# Substitutions in a minibinder against a Shewanella diguanylate cyclase

A phenylalanine on a helix marks this site on a Shewanella diguanylate cyclase, with alanine and methionine nearby and an arginine-bearing loop alongside. All structures and effects here are computed, and none has been confirmed by experiment.

Target sequence: MANGKIYRAACTIAITFSLLLSFSLMQAQLKPSSNIDLFDVATEGALLILGLSWLTMVLQARPDGNVTRLLIIGLLGYSLGCYMDLLDEFFINSSLPTWFSWLEKLPTPIGLLTLTLGLWLWREEQKTVNEQLRTREQFFRQHQLVDRVTKIYDCRAIRHQLDMHIKRDKQLGLVMFDIDNFNDINQQQGFKEGDILLTNIAQLLSSQLRSQDLVCRYAGDSFIVLLPNASNTFTQAMAKELKQAINQLNCQASCAEVHYQPQTEQQAIEANKLISRLNNKMKQIKLARPIAKAG

Starting binder: DRPDKERKIEQALQRIRNFVESLIELVQEDIREILEEIKEAPDDDDSDDFKRDKFKEAARELKDAREEMGDYIASSLDRIKLIL

A model of the two together, with the target as the first chain:
Amino acid sequence: MANGKIYRAACTIAITFSLLLSFSLMQAQLKPSSNIDLFDVATEGALLILGLSWLTMVLQARPDGNVTRLLIIGLLGYSLGCYMDLLDEFFINSSLPTWFSWLEKLPTPIGLLTLTLGLWLWREEQKTVNEQLRTREQFFRQHQLVDRVTKIYDCRAIRHQLDMHIKRDKQLGLVMFDIDNFNDINQQQGFKEGDILLTNIAQLLSSQLRSQDLVCRYAGDSFIVLLPNASNTFTQAMAKELKQAINQLNCQASCAEVHYQPQTEQQAIEANKLISRLNNKMKQIKLARPIAKAG
Amino acid sequence: DRPDKERKIEQALQRIRNFVESLIELVQEDIREILEEIKEAPDDDDSDDFKRDKFKEAARELKDAREEMGDYIASSLDRIKLIL
Repeated sequence: MANGKIYRAACTIAITFSLLLSFSLMQAQLKPSSNIDLFDVATEGALLILGLSWLTMVLQARPDGNVTRLLIIGLLGYSLGCYMDLLDEFFINSSLPTWFSWLEKLPTPIGLLTLTLGLWLWREEQKTVNEQLRTREQFFRQHQLVDRVTKIYDCRAIRHQLDMHIKRDKQLGLVMFDIDNFNDINQQQGFKEGDILLTNIAQLLSSQLRSQDLVCRYAGDSFIVLLPNASNTFTQAMAKELKQAINQLNCQASCAEVHYQPQTEQQAIEANKLISRLNNKMKQIKLARPIAKAG
Repeated sequence: DRPDKERKIEQALQRIRNFVESLIELVQEDIREILEEIKEAPDDDDSDDFKRDKFKEAARELKDAREEMGDYIASSLDRIKLIL
């Protein structure tokens, strides 16, 4: 993706710069070598190289979008102006048409103004992203949406976050884990040991997740993991890895997963309906599971 | 204490490896299915738009997998630093 955009941009620039050079060679006279100021050529060449370098960095760093287009247009304008200033060092301009001098003088200031607007919009994007992350953590603490046993978030937090992500119209994944035979663990080892197991599972799940991901305790022996902006394959891979990690704690868990893609849904969906789908898949998995061997 | 940290780091690295392998396998299966749909499509004007959309779908899935894998690995390495 980024290499293709860079290649197309490089080809466009090479063609444009070659055409402008050819026009100057055909219509203008070269300066004698004694009239060429090498210091001016070096400084103007450096400015052009910087403009092209910044363009390459923007193409590599930014996804497609309106802010990216403004940055590209601005840098192209600046680079064109620098190139025309460099050409001016080698040619006698009095033989060129008047419109050609506009190509020399206008692209740089217009490009820099456009670039300044693009950079200002980029800064506002970064501010918004940073505020959203900080506000999520403060909201959960303020509203005391934390499970007392495991110290992770409870089911009210997951519903709130699901509703927010559904409104953003972005894909997501949900994974549920249900600890097999948890009641037997409580009966054999006591409720205190059961609570310790739940806390260990909560810590393990939290340690395997991305910073934007959320884990909550849904019911007594169940956990739900929310994976914002996750593809179906990512959701499946994460579910498999988390299940294997739980197995390393000497317990078994049943695992169900749901992937939400808003483009394939015909109507807006509520968080409770996604959770109901997840519950129904868990029921199907438990009913389809063969009788466990005696251990 | 140091042998326990080494064991935790080895487990974390193995989990990263297992996740990456699982993601690659699932993506490969999806891409194979997309390519089979392209191969089975008839050669006419209506199927040319279908084939282009399917190639775009495959490219998007590969791009998403690359970005998600990088994000997961980065998060996992940050957590390994906390063990150290």

The binder has 84 residues, and its helices 1 and 2 face the site. Residues numbered above 84 belong to the target, and the rest to the binder unless noted. Each variant is built on the running best and compared with it.

## 1. Asp30His, Arg79Thr

This variant scores below the starting design. On helix 2, Arg79 hydrogen-bonds to the backbone of Ser207 and Leu209, whereas the short threonine makes no lasting contact, a plausible cost. Position 30 on helix 1 only grazes Thr233 with either side chain.

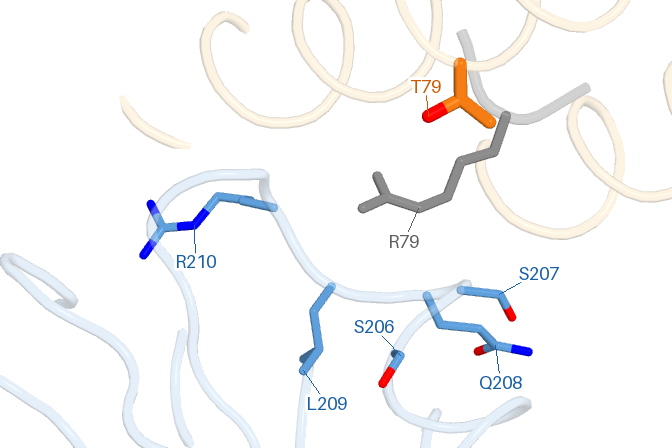
Arg79Thr beside target Ser207 and Leu209, with the old side chain gray, the new one orange and target residues blue. Here and below, any dashes link polar atoms that lie close in one sampled model; the text counts only contacts that most of the models share.

## 2. Leu23Phe, Val27Ala, Arg79His

The predicted effect is neutral, and the starting design stays. On helix 1, Phe23 adds packing against Phe234, while the smaller Ala27 nearly loses Thr233. His79 keeps the Leu209 backbone bond but not the one to Ser207. Gains and losses may cancel.

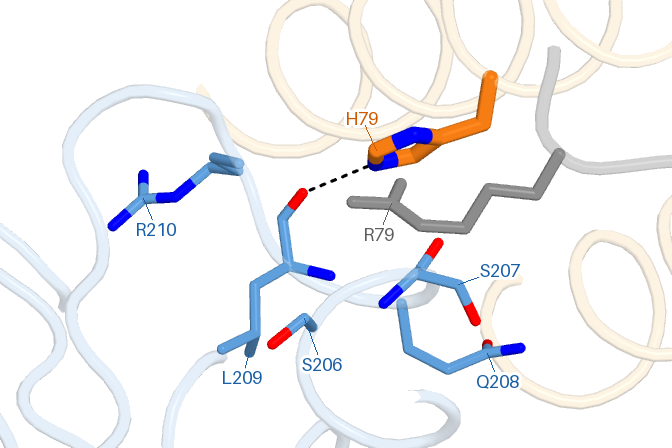
Arg79His with target residues Ser206 through Arg210.

## 3. Asn18Arg, Asp71Tyr, Arg79Tyr

This combination is expected to be a weaker binder. Arg18 on helix 1 gains a salt bridge to Glu241. On helix 2, however, Tyr71 gives up aspartate's salt bridge to Arg210 and hydrogen bond to Gln212, and Tyr79 rests on Ser207 without backbone bonds. These polar losses probably outweigh the gain.

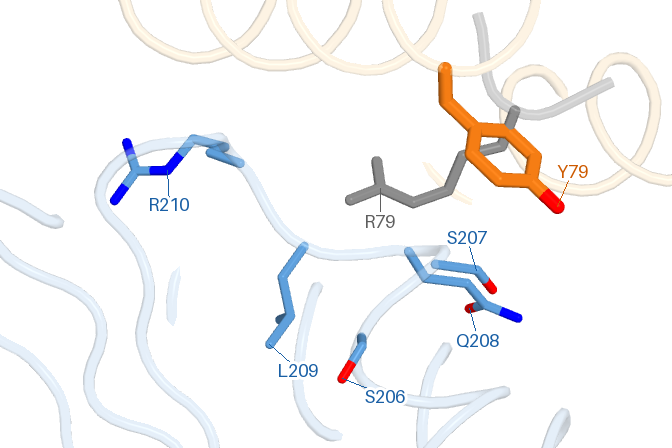
Arg79Tyr near target Ser207, Gln208 and Leu209.

## 4. Asn18Arg, Ser22Thr

The pair scores above the starting design and becomes the running best. Asn18 hardly reaches Glu241 and Gln244, but the longer, positive arginine forms a salt bridge with the first and a hydrogen bond with the second. One turn along, Thr22, larger by a methyl group, keeps Ala237 and adds Lys240. Either substitution could contribute.

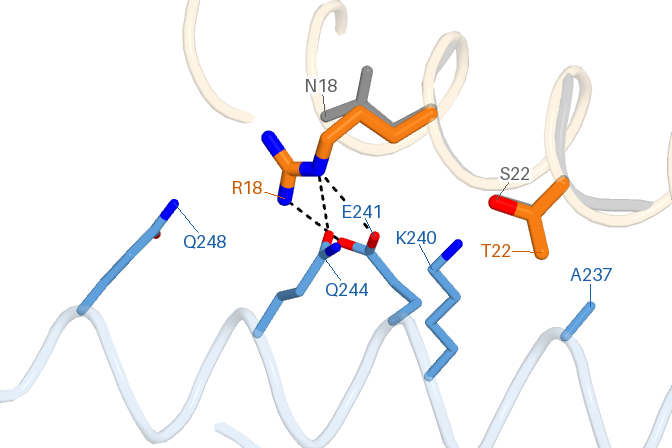
Ser22Thr and Asn18Arg near target Ala237, Lys240, Glu241 and Gln244, with the old binder overlaid on the new pose.

## 5. Leu26Arg, Glu68Arg, Ala74Val

The predicted effect is strongly negative. The variant has no reliable placement, so only the old contacts offer clues. Leu26 on helix 1 lies against Thr233, Gln236 and Ala237, where a charge may fit poorly. Glu68 on helix 2 hydrogen-bonds to Ser231, and arginine would bring positive charge near Arg210. Ala74, on the same helix, has no persistent contact.

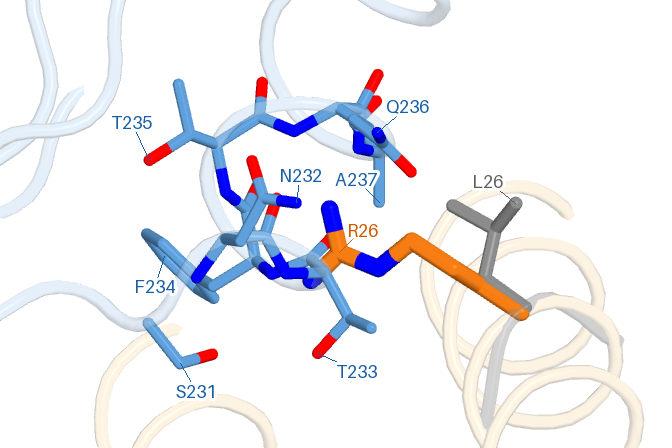
Leu26Arg near target Thr233, Gln236 and Ala237, with the variant placed on the earlier pose.

## 6. Arg15Thr, Asp53Gln, Arg66Ile

The variant scores below the running best. Thr15 on helix 1 keeps arginine's packing on Gln208 but loses Glu241. On helix 2, position 53 stays clear of the target, while Ile66 newly meets the target's Trp54. The whole pose shifts, obscuring which substitution matters.

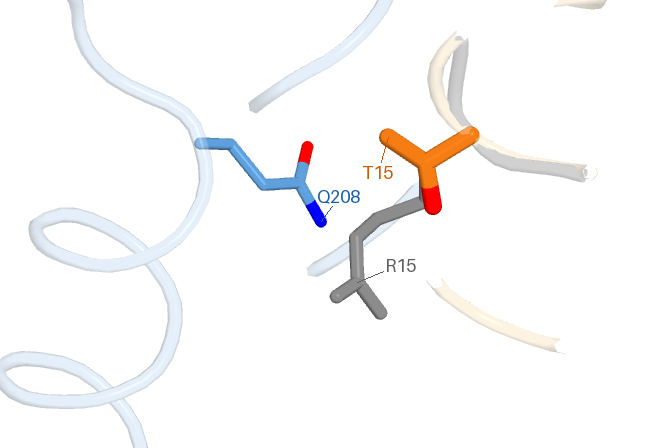
Arg15Thr beside target Gln208, with the old binder overlaid on the new pose.

## 7. Tyr72Thr, Arg79His

A weaker binder is expected. On helix 2, the Tyr72 ring packs against Met238, while the small threonine merely brushes the surrounding residues. His79 touches Ser207 but makes no backbone bonds. Since Arg79His also appears in neutral variant 2, the missing ring may contribute.

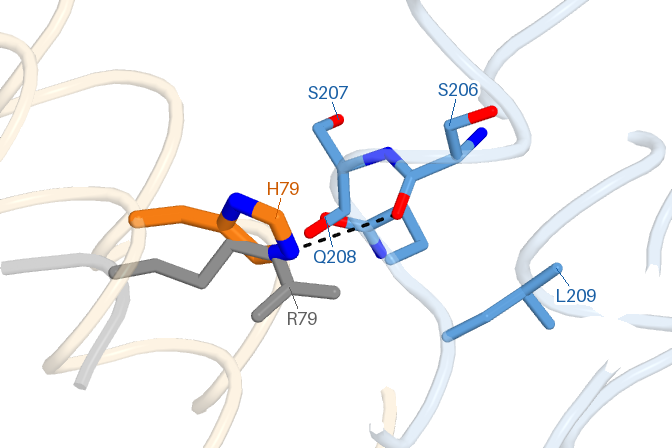
Arg79His with target residues Ser206 through Leu209.

## 8. Asp4Glu, Phe19Met, Leu23His

The predicted effect is positive, and all three helix 1 substitutions are carried forward. Flexible Met19 retains phenylalanine's contacts with Phe234, Ala237 and Met238 and also reaches Glu241. His23 packs on Thr233 and Ala237 as leucine does, adds Phe234, and hydrogen-bonds to Thr233 and the Phe234 backbone. A polar ring seems to suit this partly polar surface. Position 4 remains out of contact.

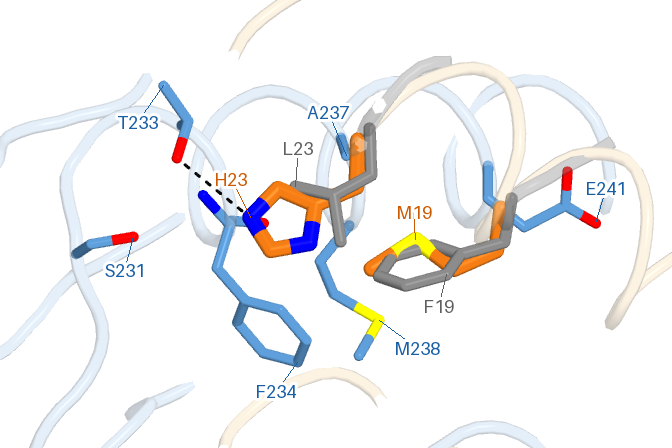
Phe19Met and Leu23His near target Thr233, Phe234, Ala237, Met238 and Glu241.

## 9. Arg15Asp, Leu26Lys, Asp71Glu

This variant scores far below the running best, and its position on the target is uncertain. Aspartate replaces an arginine that touches Gln208 and Glu241, and could repel the latter. Lys26 again puts charge on the patch around Ala237. Asp71 only skims Arg210 and Gln212 in the running best, so lengthening it seems a less likely cause.

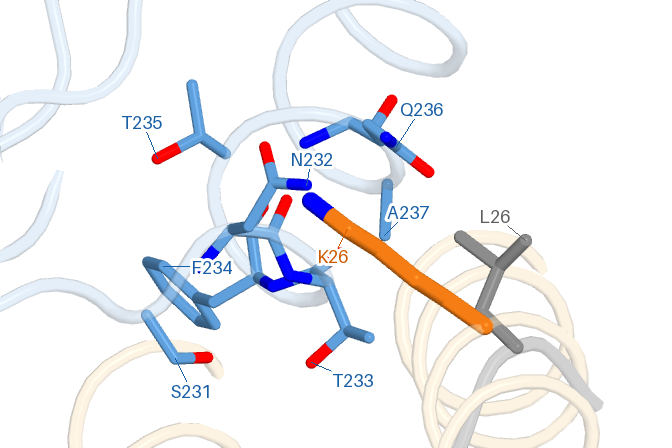
Leu26Lys near target Thr233, Gln236 and Ala237, with the variant placed on the earlier pose.

## 10. Arg15His, Val27Thr, Glu68Asp

The predicted effect is negative. His15 gains a hydrogen bond to Gln208 but loses Glu241, and the more polar Thr27 largely gives up valine's packing on Thr233. Asp68 keeps the Ser231 hydrogen bonds and the Phe234 contact, though it stops packing on Ser231. These modest changes point to no single cause.

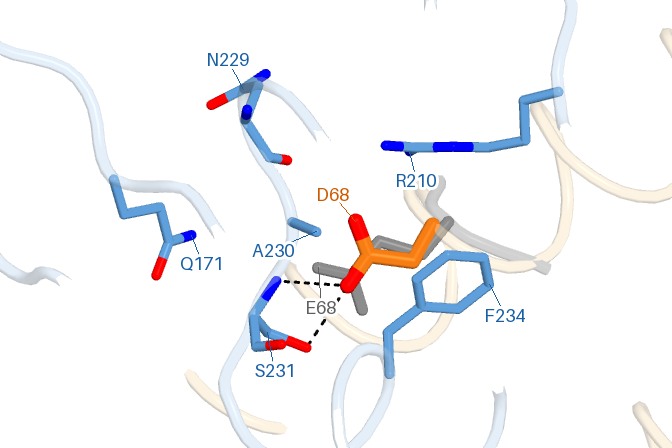
Glu68Asp near target Arg210, Ser231 and Phe234.

## 11. Met19Phe, Asp71Lys

The result is expected to be a weaker binder. Restoring Phe19 keeps Phe234, Ala237 and Met238 but drops Glu241. Lys71 loses even the faint contacts of aspartate, and its positive charge may be unwelcome near Arg210. The two effects cannot be separated.

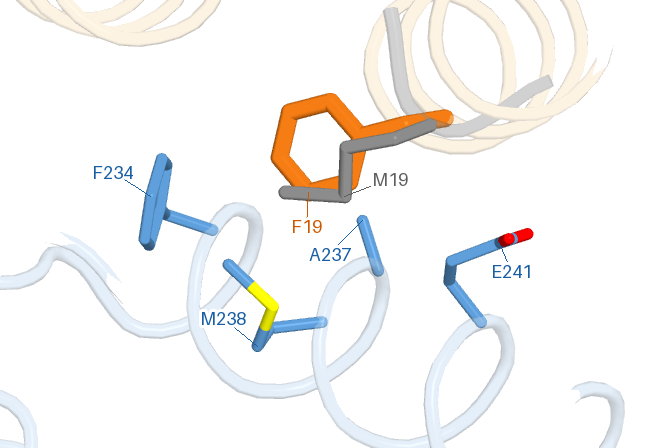
Met19Phe against target Phe234, Ala237, Met238 and Glu241.

## 12. Leu26Glu, Glu68Asn, Tyr72Ile

The variant scores far below the running best, with no dependable binding arrangement. Asn68 removes the carboxylate that bonds to Ser231, and Ile72 removes a ring lying against Arg210, Phe234 and Met238. Glu26 suggests that negative charge suits this position no better than positive, although other substitutions accompany every such test.

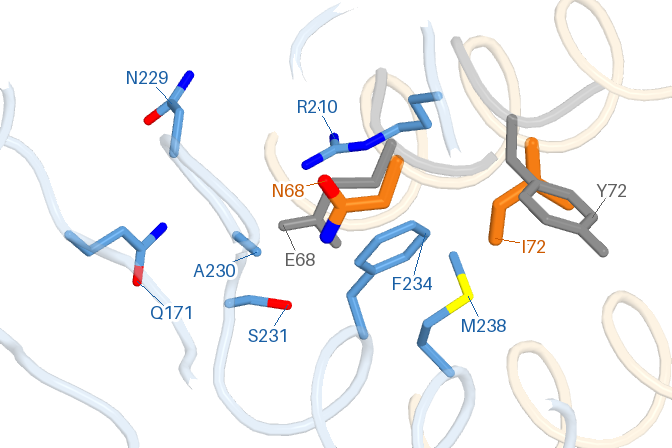
Glu68Asn and Tyr72Ile near target Arg210, Ser231, Phe234 and Met238, with the variant placed on the earlier pose.

## 13. Arg15Thr, Leu26Phe, Glu68Asp

This variant is expected to be a stronger binder and becomes the running best. The broad, uncharged Phe26 ring keeps leucine's contacts and extends to Lys240. Asp68 holds Ser231 and now forms a salt bridge with Arg210, while Thr15 keeps Gln208 and loses Glu241. Arg15Thr and Glu68Asp each appear in an earlier lower-scoring variant, making Phe26 an appealing but unproven explanation.

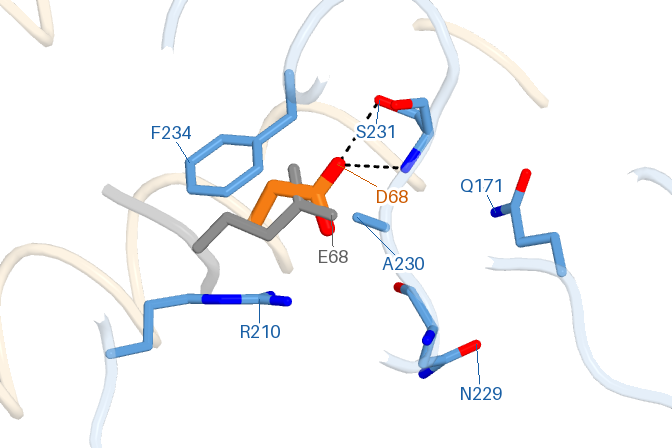
Glu68Asp among target Gln171, Arg210, Ser231 and Phe234.

## 14. Met19Pro, Phe26Leu, Arg79Lys

The predicted effect is large and negative. Pro19 touches only Glu241, abandoning Phe234, Ala237 and Met238, and proline also tends to disrupt helices. Leu26 loses Lys240. Lys79 preserves the backbone bonds but not the packing on Ser207 and Gln208. Proline is the likeliest cause.

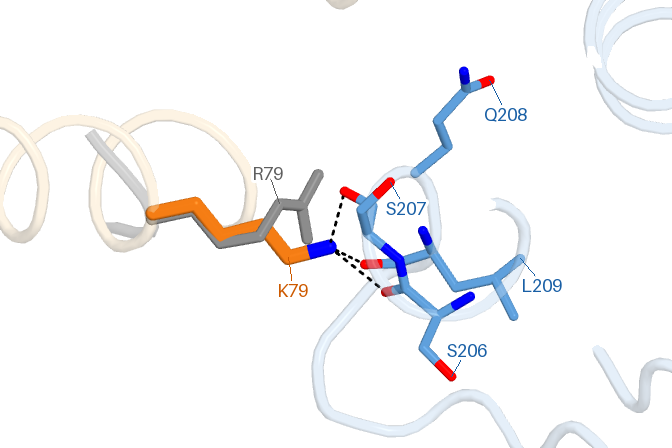
Arg79Lys near target Ser207, Gln208 and Leu209, with the old binder overlaid on the new pose.

## The best design

Variant 13 is the overall best, scoring far above the start with a confidently predicted interface. It carries Asp4Glu, Arg15Thr, Asn18Arg, Phe19Met, Ser22Thr, Leu23His, Leu26Phe and Glu68Asp.

Final sequence: DRPEKERKIEQALQTIRRMVETHIEFVQEDIREILEEIKEAPDDDDSDDFKRDKFKEAARELKDAREDMGDYIASSLDRIKLIL

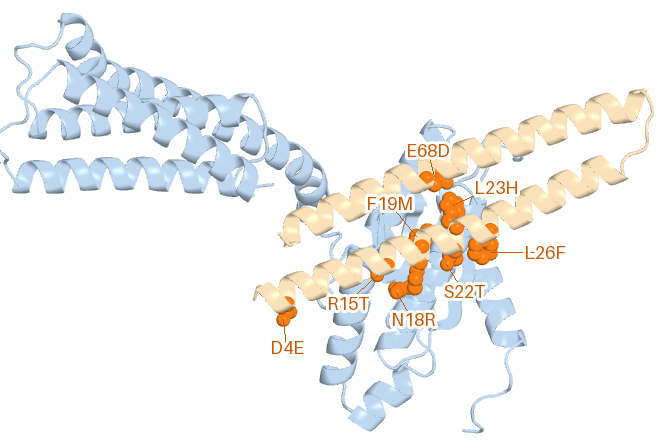
The final complex, with the target pale blue, the binder pale orange and side chains that differ from the start as orange spheres.

## What this target wants

The predictions favor covering the target helix from Thr233 to Glu241 with hydrophobic Met19, Phe26 and Val27, and with aromatic Tyr72. Beside these, they favor side chains that both pack and hydrogen-bond, such as Thr22 and His23.

Around that patch, they favor complementary polar groups: Arg18 facing Glu241, acidic residues at 68 and 71 near Arg210, and the long Arg79 reaching the backbone of Ser207 and Leu209.

They disfavor charge at 26, proline at 19, positive charge at 68 or 71, and loss of the ring at 72. Because every variant combines substitutions, these preferences remain inferences.